# Designing a minibinder for a PRC-barrel protein

The target is a PRC-barrel domain containing protein from Actinomycetes bacterium.

Target sequence: MADEDRPIAWPALKEGTPVHDSTGAEIGKVGRVVADKEKDIFSGITVTSGILSTERFAPADFVGRITETSVELSLEAAEAERLEPY

Starting binder: SYDVEKMSAEELKELYQELVGKLPPGSEIARILRANLRIAAPNYGEEEFKKSMRKLIKYIEEILAALQ

The predicted pose of the binder on its target:
Amino acid sequence: MADEDRPIAWPALKEGTPVHDSTGAEIGKVGRVVADKEKDIFSGITVTSGILSTERFAPADFVGRITETSVELSLEAAEAERLEPY
Amino acid sequence: SYDVEKMSAEELKELYQELVGKLPPGSEIARILRANLRIAAPNYGEEEFKKSMRKLIKYIEEILAALQ
Repeated sequence: MADEDRPIAWPALKEGTPVHDSTGAEIGKVGRVVADKEKDIFSGITVTSGILSTERFAPADFVGRITETSVELSLEAAEAERLEPY
Repeated sequence: SYDVEKMSAEELKELYQELVGKLPPGSEIARILRANLRIAAPNYGEEEFKKSMRKLIKYIEEILAALQ
């Protein structure tokens, strides 16, 4: 199922997209896409509405595959809990 | 000495990496720019990739000029 979603460019990423940790577990949803669209620079996403204690900022360094239905992080859920609050 | 409008995707990637390598080592902007290249490669089509790299190369050139 997940392997059938094609990758999309980050400018097409929408708020509310499910966010999964490195094991494939859903840990929340995209709250904001933090970027400068004029320069085409992606800084990261915020993750909210899930198992995390508060909204967190996931820098682009930890963002992997992006599809219409999912953003994968290269962090496990416990590591995502240690991301900076937004 | 280069014309980004005539470069292939691979040439643009190599130039991008070269220019990012001229930024202050360990700087946040260099990390962000390396992440953008990594994210673009699997998620963009070739033409989108080239357009993005051309924009970012111009931006990196501006940063480098400002670091005088």

All structures and outcomes here are predictions, and none rests on measurement.

## 1. I32F/K55I

What happens with I32F/K55I, which places phenylalanine in the binder's helix 2 and isoleucine in helix 3? Predicted affinity is much lower. Originally, binder I32 grazes target I41 and F42, and binder K55 grazes target K37 through D40. The variant cannot be placed reliably, and either mutation could be responsible.

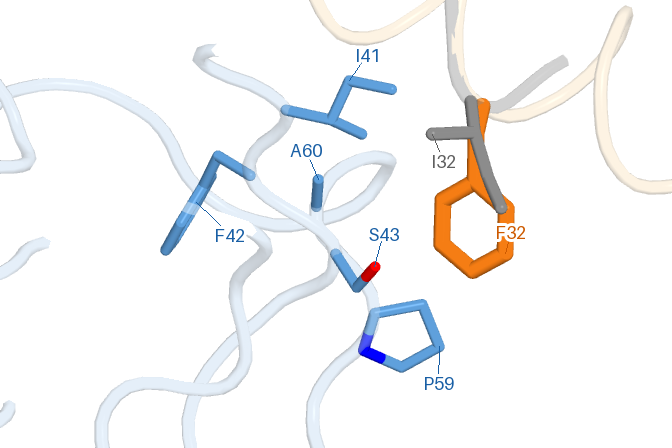
I32F laid onto the earlier pose near target I41, F42, S43, P59 and A60, with the old side chain gray, the new orange and target residues blue. These views use one predicted model apiece and draw its polar contacts as dashes; the discussion ignores those that don't recur across predictions.

## 2. M53I

Does M53I in helix 3 matter? Predicted affinity is about the same, so the baseline, our best design so far, stays. Neither side chain steadily touches the target. Elsewhere, binder R31 gains a salt bridge to target D61, while binder Y44 loses its hydrogen bond to target W10.

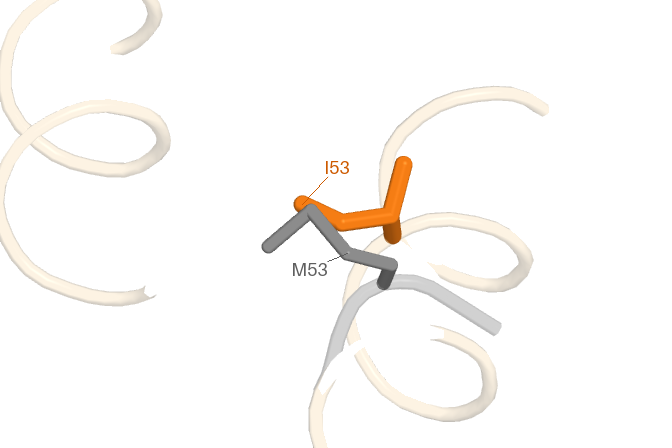
M53I, with no target residue close enough to draw.

## 3. K55D

What if K55D reverses a charge on helix 3? The variant has far lower predicted affinity and no dependable pose. The lysine only brushes the target, but an aspartate here may repel target E38 and D40.

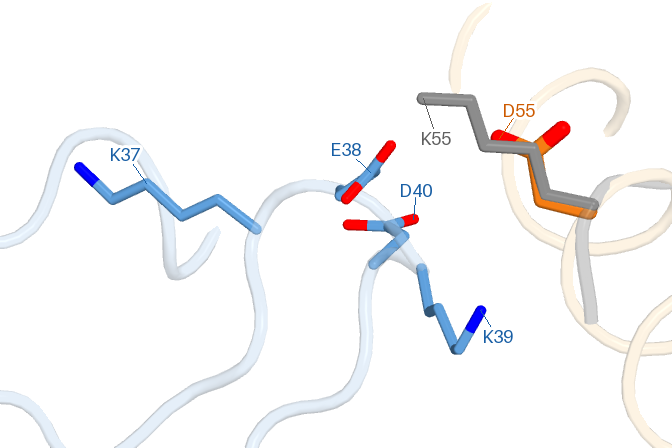
K55D laid onto the earlier pose beside target K37, E38, K39 and D40.

## 4. L56I

Can moving a branch point, with L56I in helix 3, make a difference? Predicted affinity is higher, and this becomes the baseline. Both isomers rest against target I41, but binder L33 now joins in, and binder R31 and A35 engage target D61. The branched shape may seat the helices more favorably, despite contacts lost with target V63 and W10.

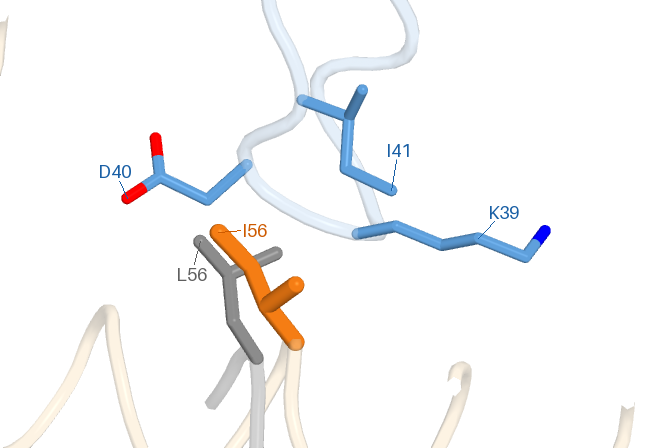
L56I with target K39, D40 and I41.

## 5. R38L/S52R

How does R38L/S52R fare, removing an arginine from helix 2 and adding one to helix 3? Predicted affinity is much lower. Binder R52 replaces a hydrogen bond to target D40 with a salt bridge and reaches target P11. Leucine, however, cannot reproduce binder R38's hydrogen bonds to the target backbone at A60 and V63, a plausible cost that this pair does not isolate.

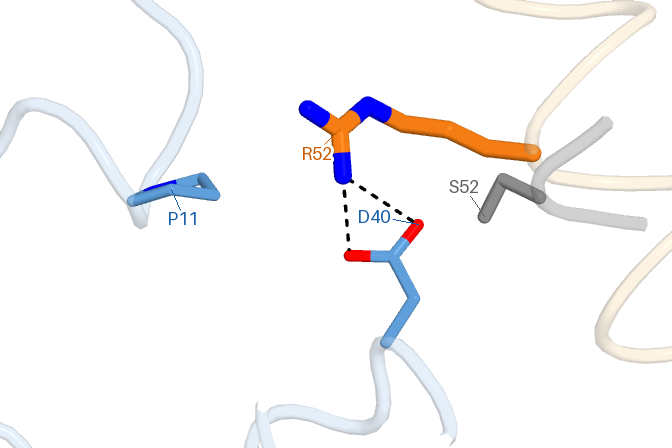
S52R with target P11 and D40.

## 6. Y44W

What does a larger ring, Y44W, do in the binder's loop? It leaves predicted affinity essentially unchanged, and the baseline stands. Tyrosine touches target A9 and hydrogen-bonds to target D40, whereas tryptophan spreads over target A9, W10 and P11. The extra packing may merely offset lost hydrogen bonding.

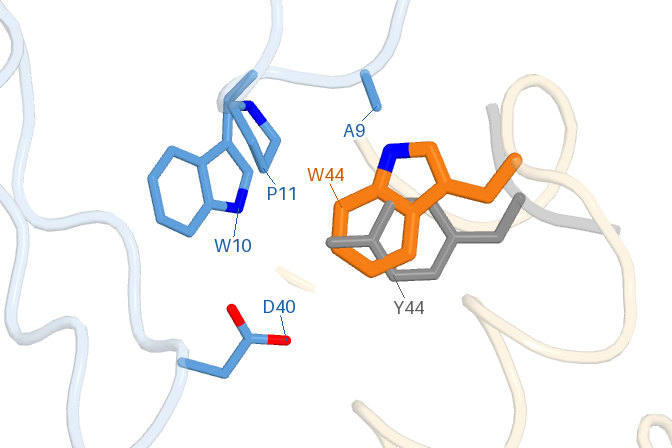
Y44W with target A9, W10, P11 and D40.

## 7. A35H/I39F

How does helix 2 respond to the two rings of A35H/I39F? Predicted affinity comes out far lower. In the baseline, binder A35 lies against target A60 and D61, and binder I39 against target F42. No trustworthy pose emerges for the variant, perhaps because the rings crowd this close approach.

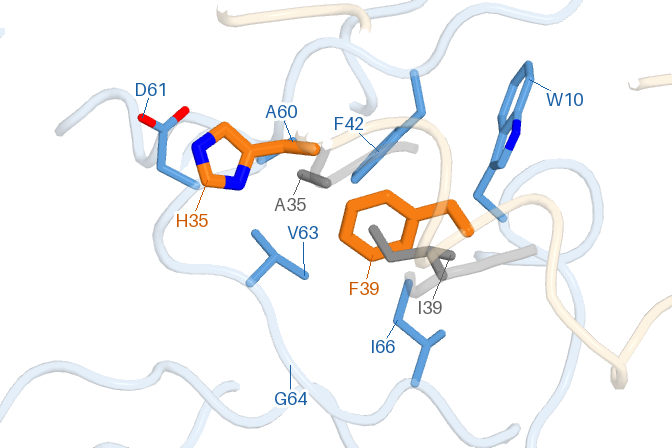
A35H/I39F with target W10, F42, A60, D61, V63, G64 and I66.

## 8. L33F/S52E

What about L33F/S52E, spanning helices 2 and 3? Predicted affinity is much lower, and the binder's placement becomes uncertain. Binder L33 ordinarily meets target I41, while binder S52 hydrogen-bonds to target D40. Bulk at the first site or charge repulsion at the second could explain the result.

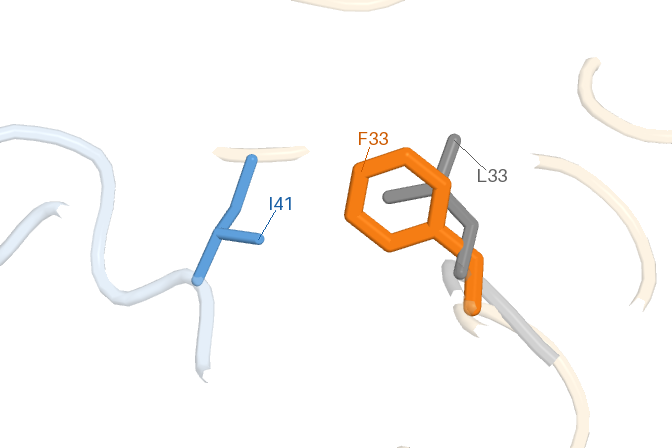
L33F laid onto the earlier pose beside target I41.

## 9. Y44M/G45T

What follows when Y44M/G45T changes two neighboring loop residues? Predicted affinity is much higher, and both mutations enter the baseline. Methionine keeps the contact with target A9 without tyrosine's hydrogen bond to target D40, and binder position 45 has no lasting contact before or after. Binder R38 gains a bond to target D61's backbone and binder I39 adds target A60 and V63, suggesting that the new loop lets helix 2 settle.

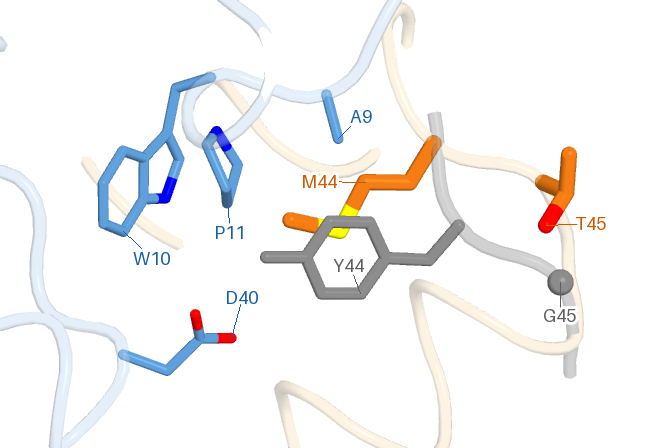
Y44M/G45T with target A9, W10, P11 and D40.

## 10. M44Y

What if M44Y restores the tyrosine while binder T45 stays? Predicted affinity is lower, so methionine itself contributes. The bond to target D40 returns, but binder N43 loses its bonds to the target backbone at G64 and I66. A flexible side chain may position its neighbor better than a rigid ring does.

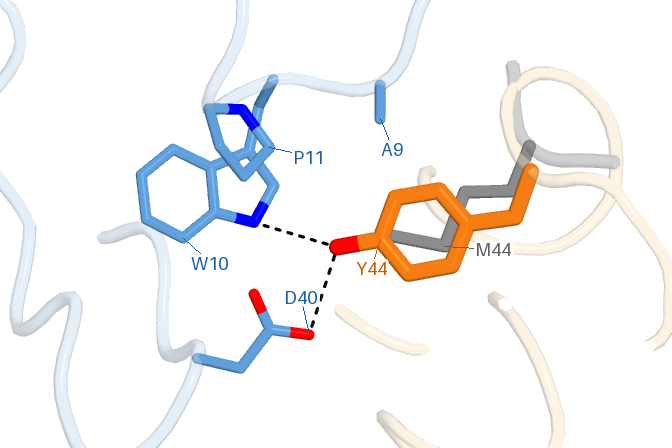
M44Y with target A9, W10, P11 and D40.

## 11. I39W/N43Y

What do the aromatics of I39W/N43Y bring to helix 2? The result is far lower predicted affinity. Tryptophan gives up target A60 and extends to target W10, G64 and I66. Tyrosine lies along target P7, I8 and A9 without the asparagine's hydrogen bonds, and binder N36 loses its packing against target I41 and F42. Broader coverage apparently fails to replace the earlier fit.

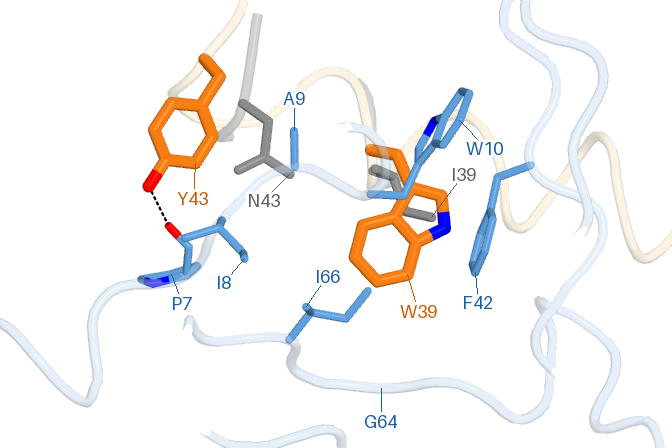
I39W/N43Y, with the old binder laid onto the new pose, near target P7, I8, A9, W10, F42, G64 and I66.

## 12. N36F/Y59F

How does N36F/Y59F perform, making helices 2 and 3 less polar? Predicted affinity is much lower, with no convincing pose. Binder N36 normally hydrogen-bonds to target F42's backbone, which a phenylalanine side chain cannot do. Binder Y59, against target K39 and I41, loses only its hydroxyl, but the two effects cannot be separated.

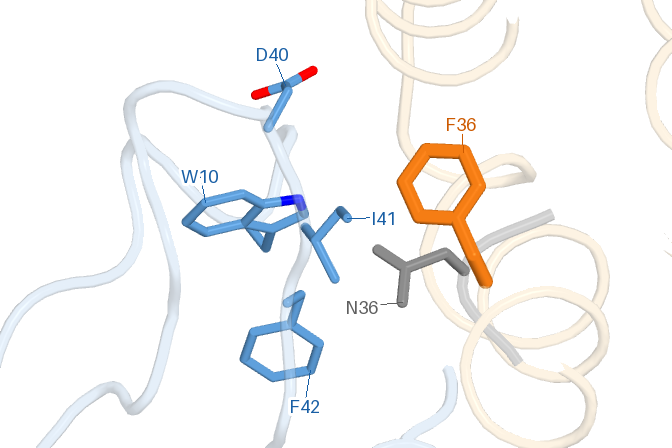
N36F laid onto the earlier pose near target W10, D40, I41 and F42.

## 13. Y59Q

And Y59Q alone, in helix 3? Here predicted affinity is far lower, and the complex cannot be modelled with confidence. Glutamine probably lacks the broad surface that tyrosine presents to target K39 and I41.

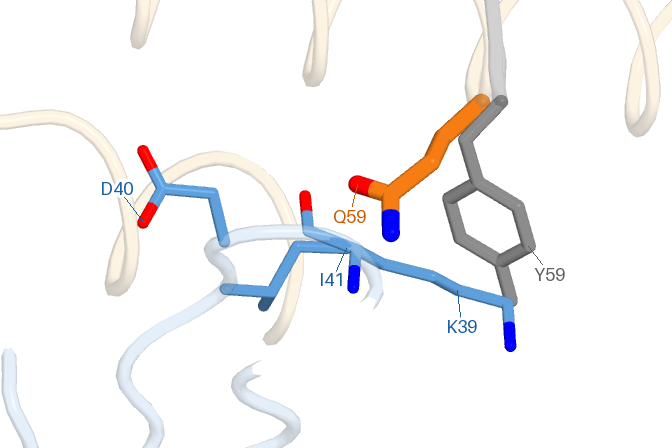
Y59Q laid onto the earlier pose beside target K39, D40 and I41.

## 14. L33W/R38Y

Where does L33W/R38Y in helix 2 lead? It gives much lower predicted affinity and no reliable placement. Tryptophan may overfill the leucine's spot against target I41, and tyrosine is unlikely to match arginine's bonds to the target backbone at A60, D61 and V63.

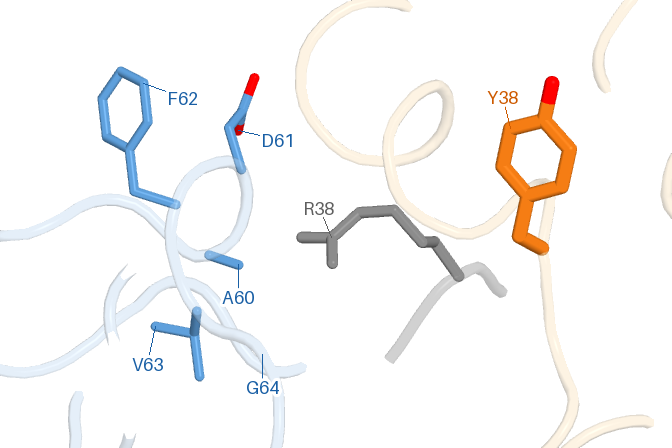
R38Y laid onto the earlier pose near target A60, D61, F62, V63 and G64.

## 15. N43I

What comes of N43I, trading an amide for a hydrocarbon in helix 2? Predicted affinity is lower. Isoleucine touches target P7 and A9, but the bonds to the target backbone at G64 and I66 disappear, and binder R38 and I39 also lose contacts. This site seems to favor hydrogen bonding.

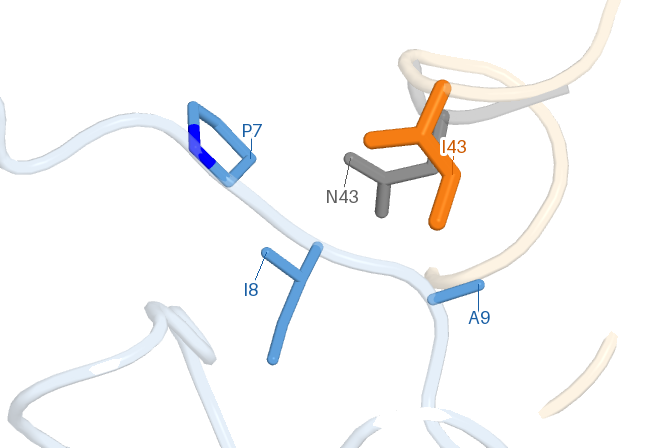
N43I, with the old binder laid onto the new pose, near target P7, I8 and A9.

## 16. A35N

What does adding an amide to helix 2 with A35N do? Predicted affinity is much lower. Asparagine keeps alanine's contacts with target A60 and D61 and even hydrogen-bonds to the latter. Yet binder N36 loses packing with target F42, and binder N43 its bond to target G64, so the larger residue may displace the helix.

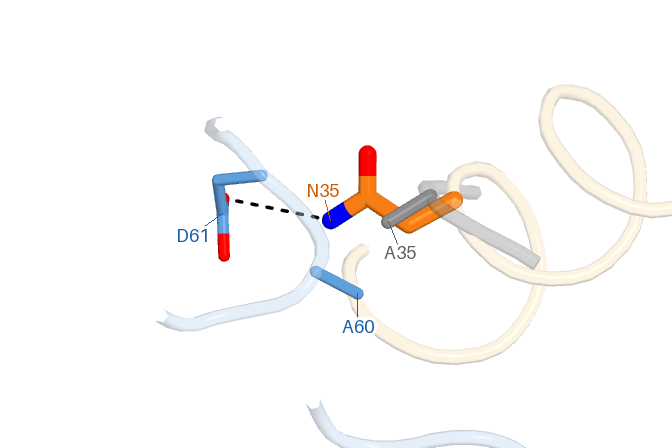
A35N with target A60 and D61.

## 17. E48A

Does trimming helix 3 with E48A register? Predicted affinity is far lower. Glutamate only skims target A9, and alanine makes no stable contact. Binder N43 loses its bonds to target G64 and I66, though the contacts do not reveal why.

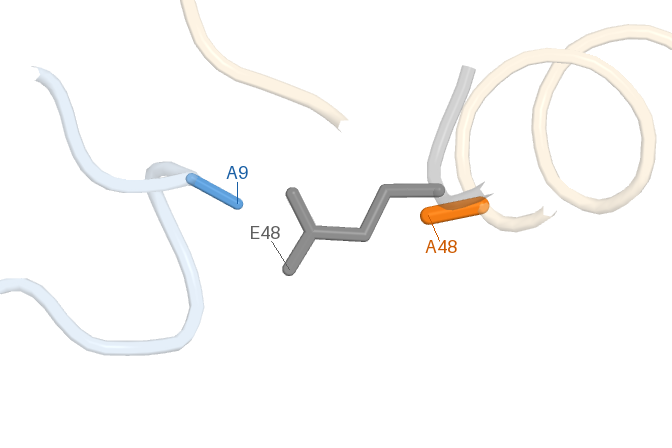
E48A with target A9.

## 18. P42I

What happens when P42I replaces a proline in helix 2? Predicted affinity is higher, and the mutation is kept. Proline just grazes target P7, whereas isoleucine nestles against target G64 and R65. That packing, perhaps with a more regular helix, appears to outweigh losing binder A35's contact with target D61 and binder N43's backbone bond to target A9.

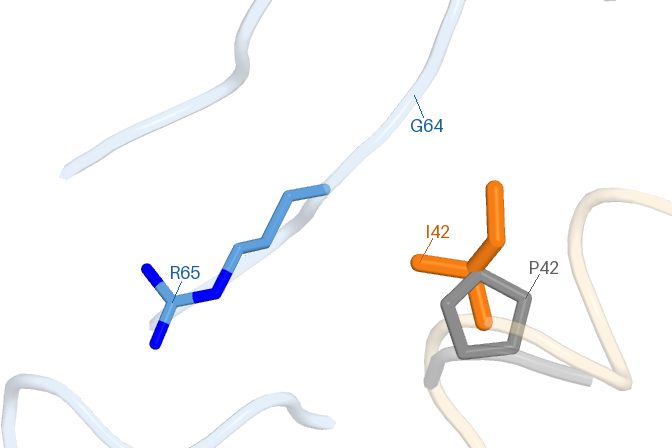
P42I with target G64 and R65.

## What this target wants

The best design carries P42I/Y44M/G45T/L56I, with a confidently modelled interface and much higher predicted affinity than the start.

Final binder: SYDVEKMSAEELKELYQELVGKLPPGSEIARILRANLRIAAINMTEEEFKKSMRKIIKYIEEILAALQ

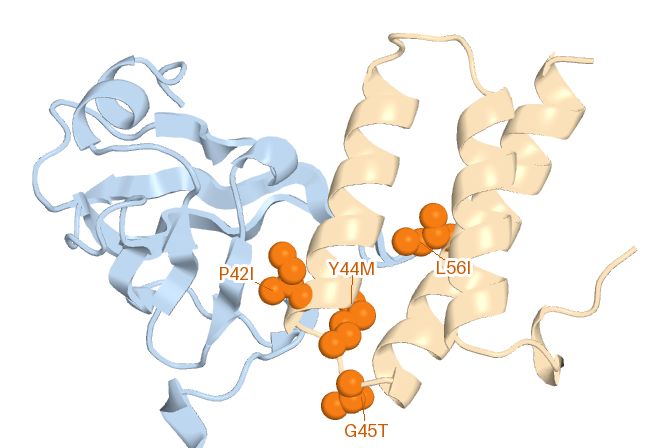
The final complex, with the target pale blue, the binder pale orange and side chains that differ from the start as orange spheres.

The predictions favor a helix 2 whose polar side chains grip the target's backbone: binder N36 at target F42, binder R38 at target A60, D61 and V63, and binder N43 at target G64 and I66. A small binder A35 suits the close approach to target A60, and binder R31 pairs with target D61.

Around these, they favor medium-sized hydrophobic residues: binder L33 and I56 on target I41, binder I39 on target F42, A60 and V63, binder I42 on target G64 and R65, and binder M44 on target A9. Helix 3 does best keeping its aromatic Y59 over target K39 and I41, its S52 and K55 beside target D40, and its E48 despite little direct contact.

They disfavor negative charge near target D40, enlarging binder A35 and trading hydrogen bonds to the target backbone for packing. Added rings along helix 2 also look unfavorable, although that evidence comes entirely from paired mutations.